The target is a type II toxin-antitoxin system toxin of the RelE/ParE family from Roseateles; the sequence shown may be a single domain of it. Its site is mostly helical, with some strand and loop, and mixes hydrophobic with charged side chains. The binder is a 124-residue nanobody, numbered sequentially rather than by an antibody scheme. All structures and outcomes here are computed, and none has been checked by experiment.

Target sequence: MRFALSTQAFHDLAAILDRIRAENPLAAERYGRLFRRTFGTLAAMPGIGTRADGAGTLEFTFQRNYRIVYRPAGSTIWITRVVHVARMRSHALGSG

Starting nanobody: QVQLQESGGGLVQAGGSLRLSCTVSGRTLSTYDMGWFRQAAGKGREFVAAMSSIGGFTYHTDSVKGRFTISKDSAKNTMYLQMNSLKPEDTAVYYCAHSRRGRPILKPSSPDNWGQGTQVTVSS

Here is the predicted structure of the unmutated complex.
Amino acid sequence: MRFALSTQAFHDLAAILDRIRAENPLAAERYGRLFRRTFGTLAAMPGIGTRADGAGTLEFTFQRNYRIVYRPAGSTIWITRVVHVARMRSHALGSG
Amino acid sequence: QVQLQESGGGLVQAGGSLRLSCTVSGRTLSTYDMGWFRQAAGKGREFVAAMSSIGGFTYHTDSVKGRFTISKDSAKNTMYLQMNSLKPEDTAVYYCAHSRRGRPILKPSSPDNWGQGTQVTVSS
């Protein structure tokens, strides 16, 4: 089984990795490799995620900081979003 | 000033393969989100494939998935498009393009700069 990125997931990843690069270019490269490895793991074992809102959608927490949203479709795992956990909670915290 | 130079186009029979190259001068290729577009006669430019600046994540339009592969060689400051199993509908001028980092190239309005284009013609 292979993974593919949706349009939005591709945008999400680009923004995340560029933000990390601004602080630490080597960390950005490491996170890029870790994301890729994780997507490969989800393709091999799609059931390790938890069910999310929406039919057929799963979520997996990456490095405690990011939530990978994905869905299996045929022989492909579609990565549909990658969201920072703190951003998901911004409504409750109101932090800058 | 950043410049993009495509090469590798030509005439090929259906089912054949070509590899397009895009050499970046003026800046390192990893500075940019890079991508390939194509324009068939009488049509607008359409997205083909993109590569993120960091992590090398790729995205291919549905009509080329499994047949085309975007890649790069950082030592040569060159991006490639490997095109296999070519079909007559792949006939177009192919353009490489870039945008600033963090702005992926998925629409014709996204790029900041374009190459001159290279013609690919697939005969039946």

The starting nanobody is the first working design, and each mutant is made from and compared with the working design of the moment.

## Mutant 1

I54T+G55V, both in CDR2, has a strongly negative predicted effect. In the working design, Ile54 rests against target Leu17, Arg21 and Ala28, and the Gly55 backbone hydrogen-bonds to target Arg36. The mutant cannot be placed reliably. Threonine offers less hydrophobic surface and valine restricts the backbone, so either swap could be responsible.

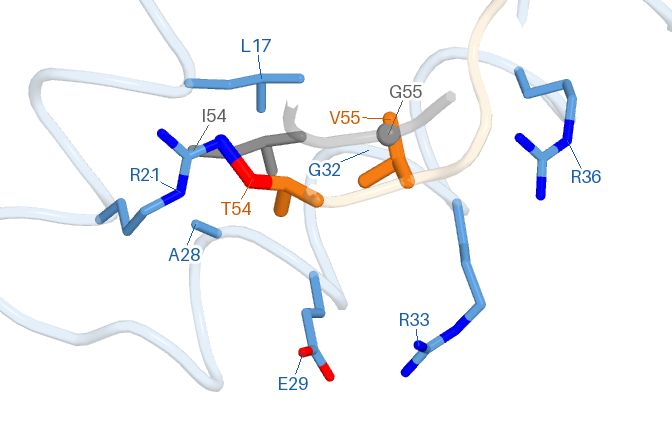
I54T+G55V near target Leu17, Arg21, Ala28 and Arg36, with old side chains gray, new ones orange and target residues blue. In every panel, a dashed line is a polar contact in that particular model; a bond that most other predictions lack is treated as absent in the text.

## Mutant 2

The predicted effect of S52P+I54W is also strongly negative. Binder Ser52 originally touches target Phe10, but the mutant has no dependable binding mode. Proline may distort CDR2, or tryptophan may be too large for the space beside target Leu17.

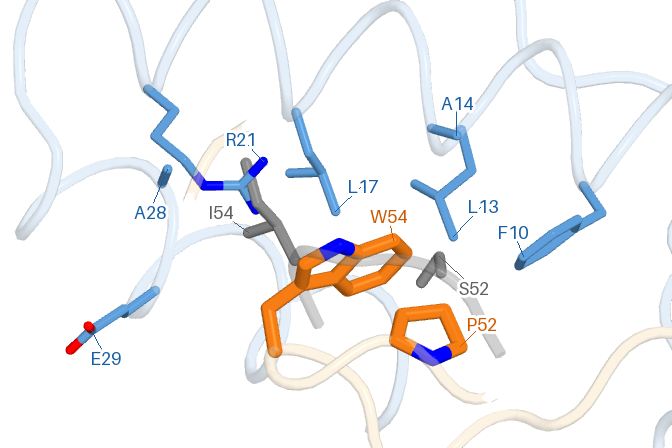
S52P+I54W with target Phe10, Leu17, Arg21 and Ala28.

## Mutant 3

For G55L+F57A the prediction is negative. Binder Phe57, in CDR2, sits among target Leu5, Phe10, Leu13, Phe35, Arg36 and Phe39, a largely hydrophobic pocket that alanine could hardly fill. Leucine also replaces the glycine that bonds to target Arg36. The mutant's position is uncertain, so neither explanation can be checked.

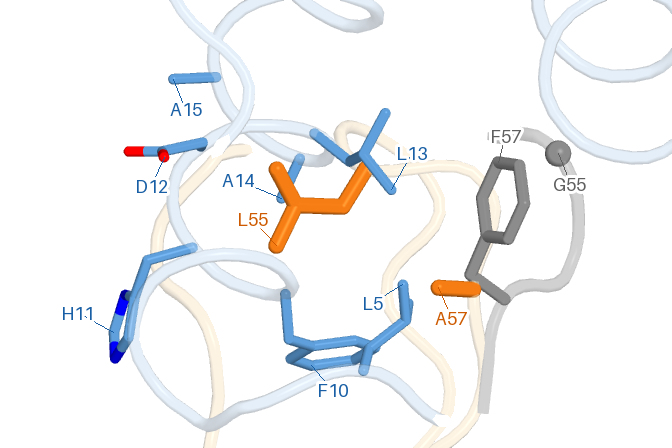
G55L+F57A, overlaid on the earlier design's pose, with target Leu5, Phe10 and Leu13.

## Mutant 4

I54P+F57S gives a large negative predicted effect, with no trustworthy complex. Serine would leave a small polar group in the target's hydrophobic pocket, while proline constrains the loop where binder Ile54 meets target Leu17.

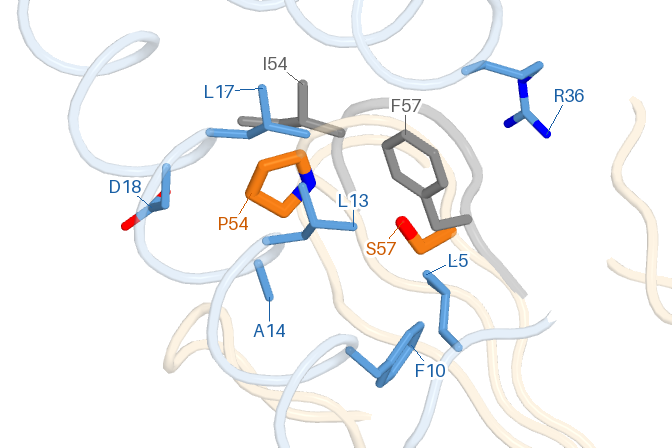
I54P+F57S, overlaid on the earlier design's pose, with target Leu5, Phe10, Leu13 and Leu17.

## Mutant 5

With T31D+F57W, the predicted effect is sharply negative and the docking is unresolved. Binder Thr31, in CDR1, has no lasting target contact, which points suspicion at position 57: tryptophan stays aromatic but may overfill the pocket. The added negative charge could also contribute.

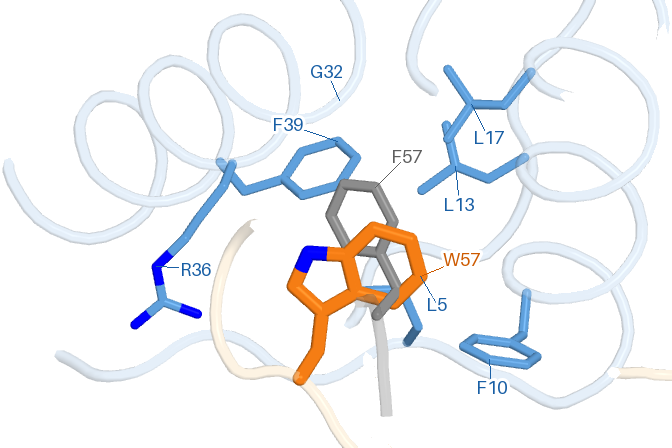
F57W with target Leu5, Phe10, Leu13 and Phe39.

## Mutant 6

I54V+P104N has a negative predicted effect. Binder Val54 keeps isoleucine's contacts with target Leu17, Arg21 and Ala28. In CDR3, Pro104 lay against target Ala14, whereas Asn104 only grazes His11, and binder Leu106 loses its own contact with that histidine. Binder Ser53 gains hydrogen bonds to target Asp18 and Arg21, but binder Asp33 also comes close to Asp18. Repulsion between the aspartates and looser CDR3 packing may outweigh the new bonds.

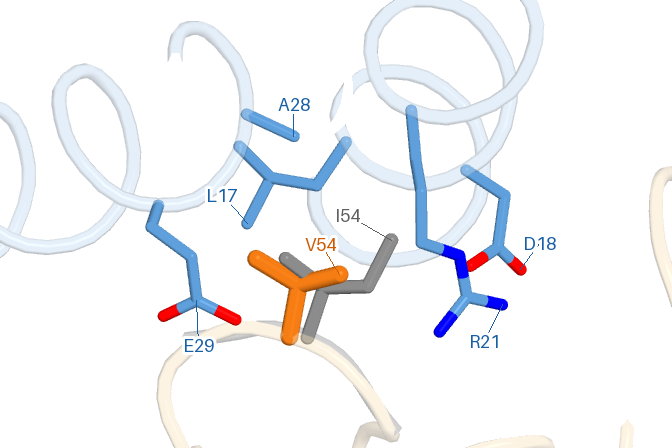
I54V with target Leu17, Asp18, Arg21 and Ala28.

## Mutant 7

The prediction for F57V+R101I is strongly negative, and no clear placement emerges. Valine is hydrophobic but reaches less far into the pocket than phenylalanine. The CDR3 swap removes an arginine that only brushes target Asp18 and Arg21, making position 57 the likelier cause. The starting nanobody remains the working design.

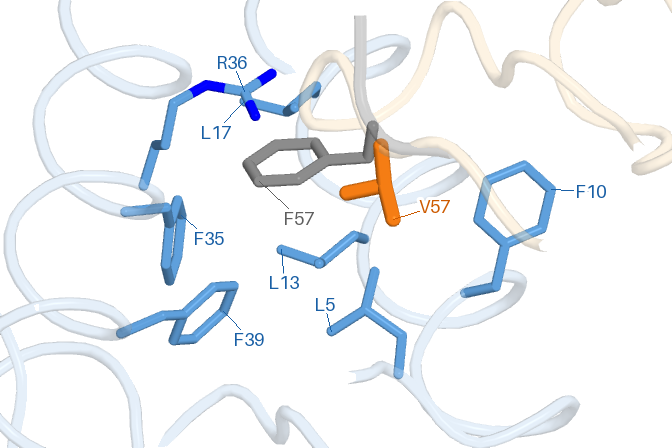
F57V, overlaid on the earlier design's pose, with target Leu5, Leu13, Phe35 and Phe39.

## Mutant 8

Y32F+S52T has a positive predicted effect. Binder Thr52 keeps serine's contact with target Phe10 and adds Ala14, plausibly through its extra methyl group. Binder residue 32, in CDR1, has no persistent target contact as either tyrosine or phenylalanine. The contacts thus suggest Thr52 as the contributor, though the swaps are not separated. Both enter the working design.

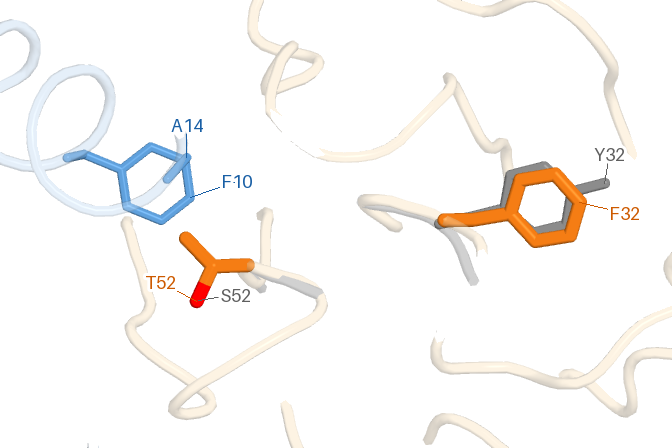
Y32F+S52T with target Phe10 and Ala14.

## Mutant 9

A50L+T52L+F57S+P104E is strongly negative in its predicted effect. Binder Ala50, Thr52 and Pro104 all touch target Phe10 in the working design, and the mutant cannot be positioned with any certainty. The leucines may crowd that ring, glutamate brings charge to a nonpolar contact, and serine again takes the aromatic group out of the pocket.

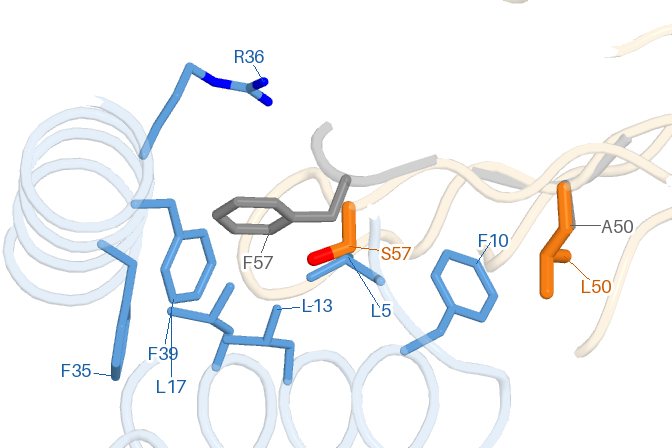
A50L and F57S, overlaid on the earlier design's pose, with target Leu5, Phe10, Leu13 and Phe39.

## Mutant 10

A large negative effect is predicted for G55M+T58L, whose binding mode is undetermined. Binder Thr58 only skims target Leu5 and Phe10, while Gly55 bonds to target Arg36 through its backbone. Valine, leucine and methionine at 55 have now all accompanied losses, suggesting that this turn needs glycine's flexibility or small size, although none was tried alone.

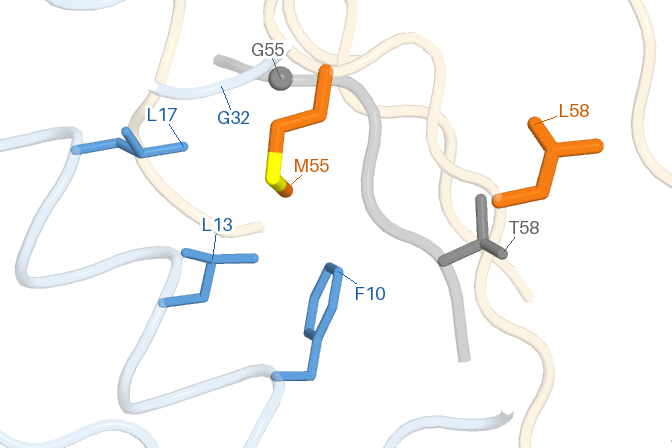
G55M+T58L with target Phe10, Leu13, Leu17 and Gly32.

## Mutant 11

T52S+T58Q+Y59F+R101Y has a markedly negative predicted effect. Returning binder residue 52 to serine gives up target Ala14. Binder Phe59 retains tyrosine's packing against target Ser6, Thr7 and Phe10 and adds Leu5, but cannot hydrogen-bond to Thr7. Binder Arg101 forms a salt bridge with target Asp18 in the working design, albeit near the like-charged Arg21; Tyr101 scarcely reaches Asp18. Binder Gln58 is as peripheral as threonine was. The combined losses probably account for the decline.

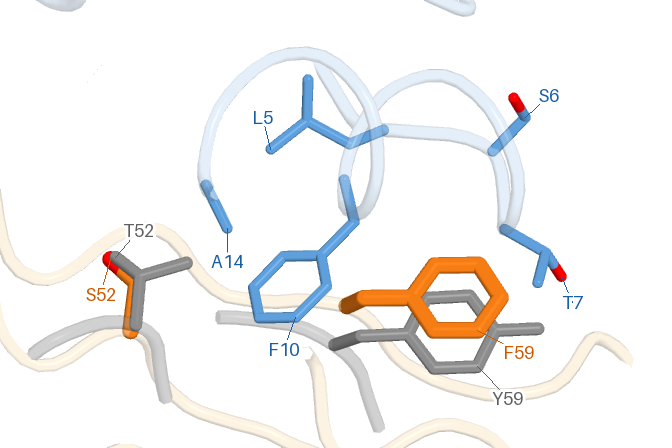
T52S and Y59F with target Ser6, Thr7, Phe10 and Ala14.

## Mutant 12

I54V+P104N, now on the Y32F+S52T background, has a positive predicted effect. Binder Val54 holds target Leu17, Arg21 and Ala28 but lets go of Glu29. Binder Asn104 lies against target His11, giving up proline's contacts with Phe10 and Ala14, and Leu106 again loses His11. Elsewhere, binder Ser30 gains a backbone hydrogen bond to target Arg21, and binder Ile105 meets target Phe10.

The same swaps were negative in mutant 6, so their value depends on context. Perhaps Thr52 now covers target Ala14 and makes the proline dispensable. Both join the working design.

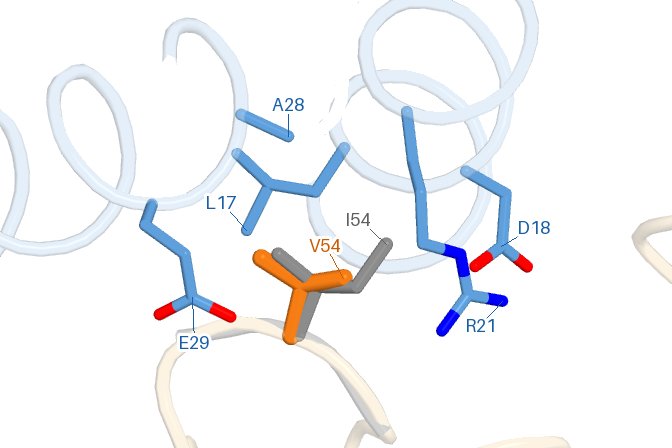
I54V with target Leu17, Arg21, Ala28 and Glu29.

## Mutant 13

For A50N+L106H, the predicted effect is strongly negative. Binder Asn50 still touches target Phe10, but with a polar amide in place of a methyl group. Binder His106 contacts and hydrogen-bonds to target His11, abandoning leucine's hold on Thr7 and Phe10, and Ile105 also leaves Phe10. Binder Tyr59 regains a hydrogen bond to target Thr7. The new bonds apparently do not make up for poorer nonpolar cover of Phe10.

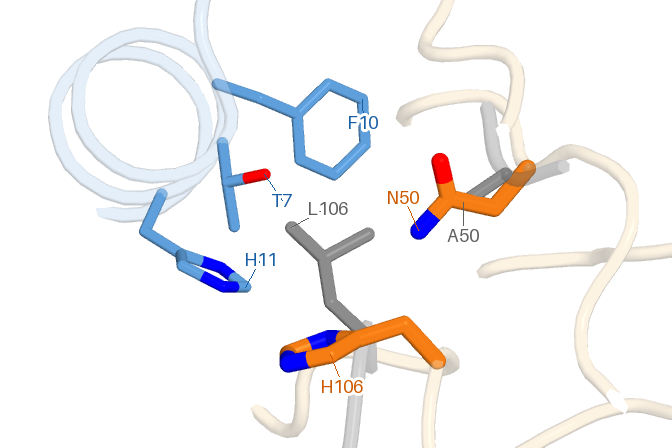
A50N+L106H with target Thr7, Phe10 and His11.

## Mutant 14

S53V+F57L brings a large negative predicted effect and no credible docking. Valine cannot make binder Ser53's side-chain hydrogen bond to target Arg21. Leucine lacks the flat ring with which binder Phe57 now spans target Leu5, Leu13, Leu17, Gly32, Phe35, Arg36 and Phe39. Either loss could matter.

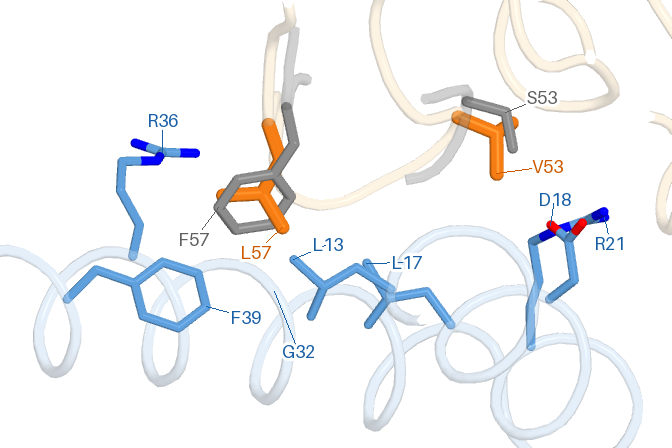
S53V+F57L with target Leu13, Leu17, Arg21 and Phe39.

## Mutant 15

The predicted effect of T31S+D33S, both in CDR1, is positive. Binder residue 31 stays at the fringe of target Arg21. Binder Asp33 only grazed target Ala14, whereas Ser33 hydrogen-bonds to target Asp18. A neutral hydroxyl should suit that carboxylate better than another negative charge, making D33S the likelier contributor.

Binder Phe57 also reaches target Phe3, Arg101 meets target Ala22, and Tyr59 bonds to target Thr7, while binder Val54 and Ile105 lose target Arg21 and Phe10, respectively. Both swaps are carried forward.

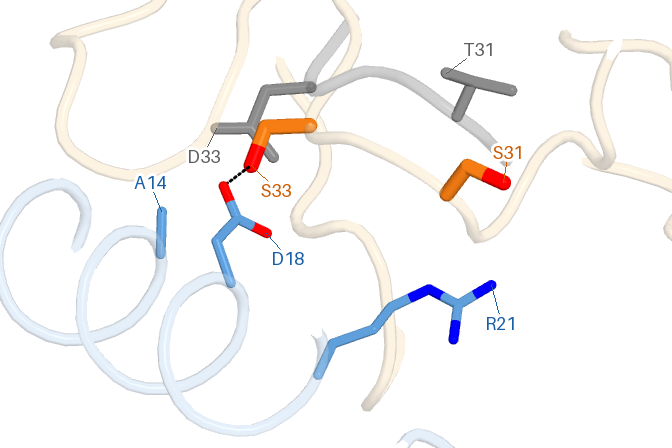
T31S+D33S with target Ala14, Asp18 and Arg21.

## Mutant 16

R100G+R101P+L106Q+S110G, all in CDR3, yields a positive predicted effect. Binder Gln106 keeps leucine's contact with target Phe10 and hydrogen-bonds to both the side chain and backbone of target Thr7, while binder Tyr59 loses its bond there. Unlike histidine in mutant 13, glutamine adds polar bonds without leaving Phe10.

Binder Pro101 rests on target Asp18, dropping arginine's contacts with Arg19 and Ala22. Binder Gly100 just reaches Asp18, where arginine had no stable contact, and residue 110 makes none before or after. Less positive charge near the target's arginines may also help, but no swap is isolated. All four pass into the working design.

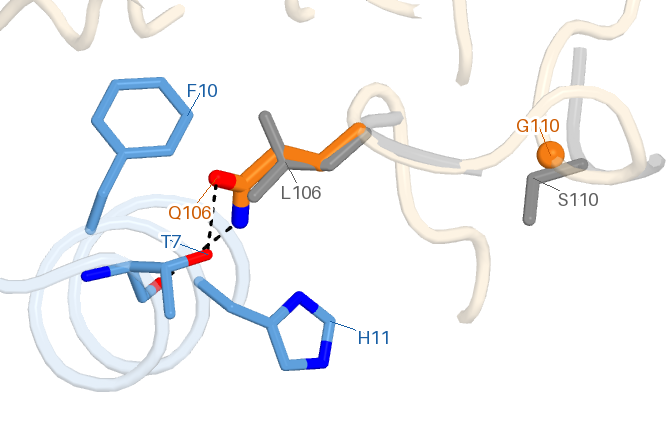
L106Q and S110G with target Thr7, Phe10 and His11.

## Mutant 17

Y59L+N104G has a negative predicted effect. Binder Leu59 keeps target Thr7 and Phe10 but loses tyrosine's contact with Ser6, and Gly104 makes only faint contact with target His11. Binder Gln106 loses target Phe10 and its bond to the Thr7 backbone. Binder Val54 recovers target Arg21, but the smaller side chains seem to loosen this edge of the interface. Neither swap is kept.

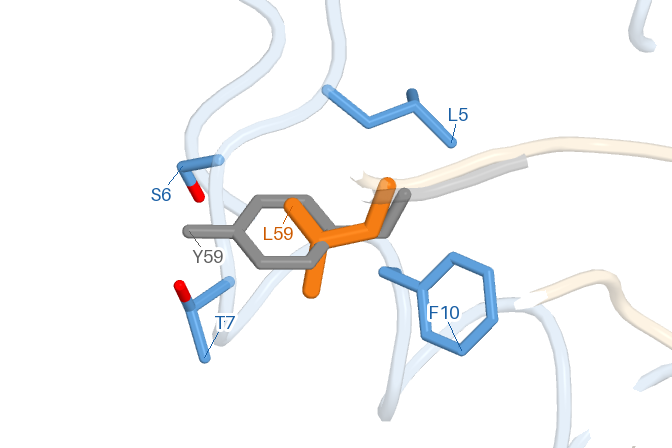
Y59L with target Ser6, Thr7 and Phe10.

## The final design

The best design is mutant 16, carrying T31S+Y32F+D33S+S52T+I54V+R100G+R101P+P104N+L106Q+S110G. It is predicted to be far better than the starting nanobody, and its interface is modelled with confidence.

Final sequence: QVQLQESGGGLVQAGGSLRLSCTVSGRTLSSFSMGWFRQAAGKGREFVAAMTSVGGFTYHTDSVKGRFTISKDSAKNTMYLQMNSLKPEDTAVYYCAHSGPGRNIQKPSGPDNWGQGTQVTVSS

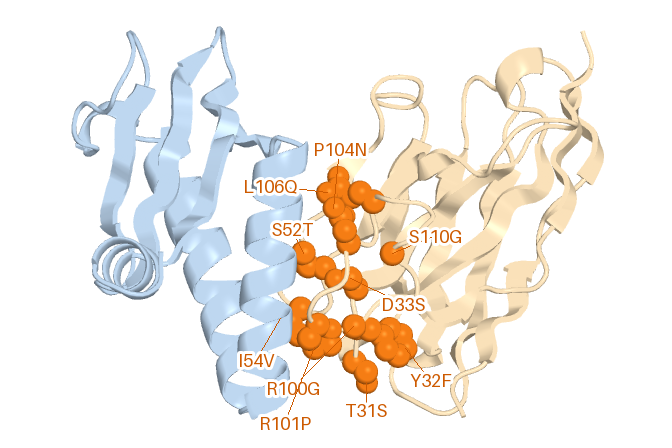
The final complex, with the target pale blue, the binder pale orange and side chains that differ from the start as orange spheres.

## What the target wants

The predictions favor phenylalanine at binder position 57, in the hydrophobic pocket formed around target Leu5, Leu13, Phe35 and Phe39. Beside it, they favor glycines at 55 and 56, whose backbones bond to target Arg36, and a modest aliphatic residue at 54 against target Leu17 and Ala28. Target Phe10 is best covered by small side chains at binder 50 and 52, alanine and threonine here, together with Tyr59 and Gln106.

At the polar edges, the favored binder presents neutral hydrogen-bonding groups: Ser33 and Ser53 to target Asp18, the Ser30 backbone to target Arg21, and Gln106 to target Thr7. Binder Pro101 and Asn104 add packing against target Asp18 and His11.

The predictions argue against replacing binder Phe57 or Gly55, putting proline or bulky residues at 52 or 54, placing an acid near target Asp18, or trading cover of target Phe10 for hydrogen bonds. Every mutant combines several swaps, so these preferences are inferences, and a swap's predicted value can change with its background.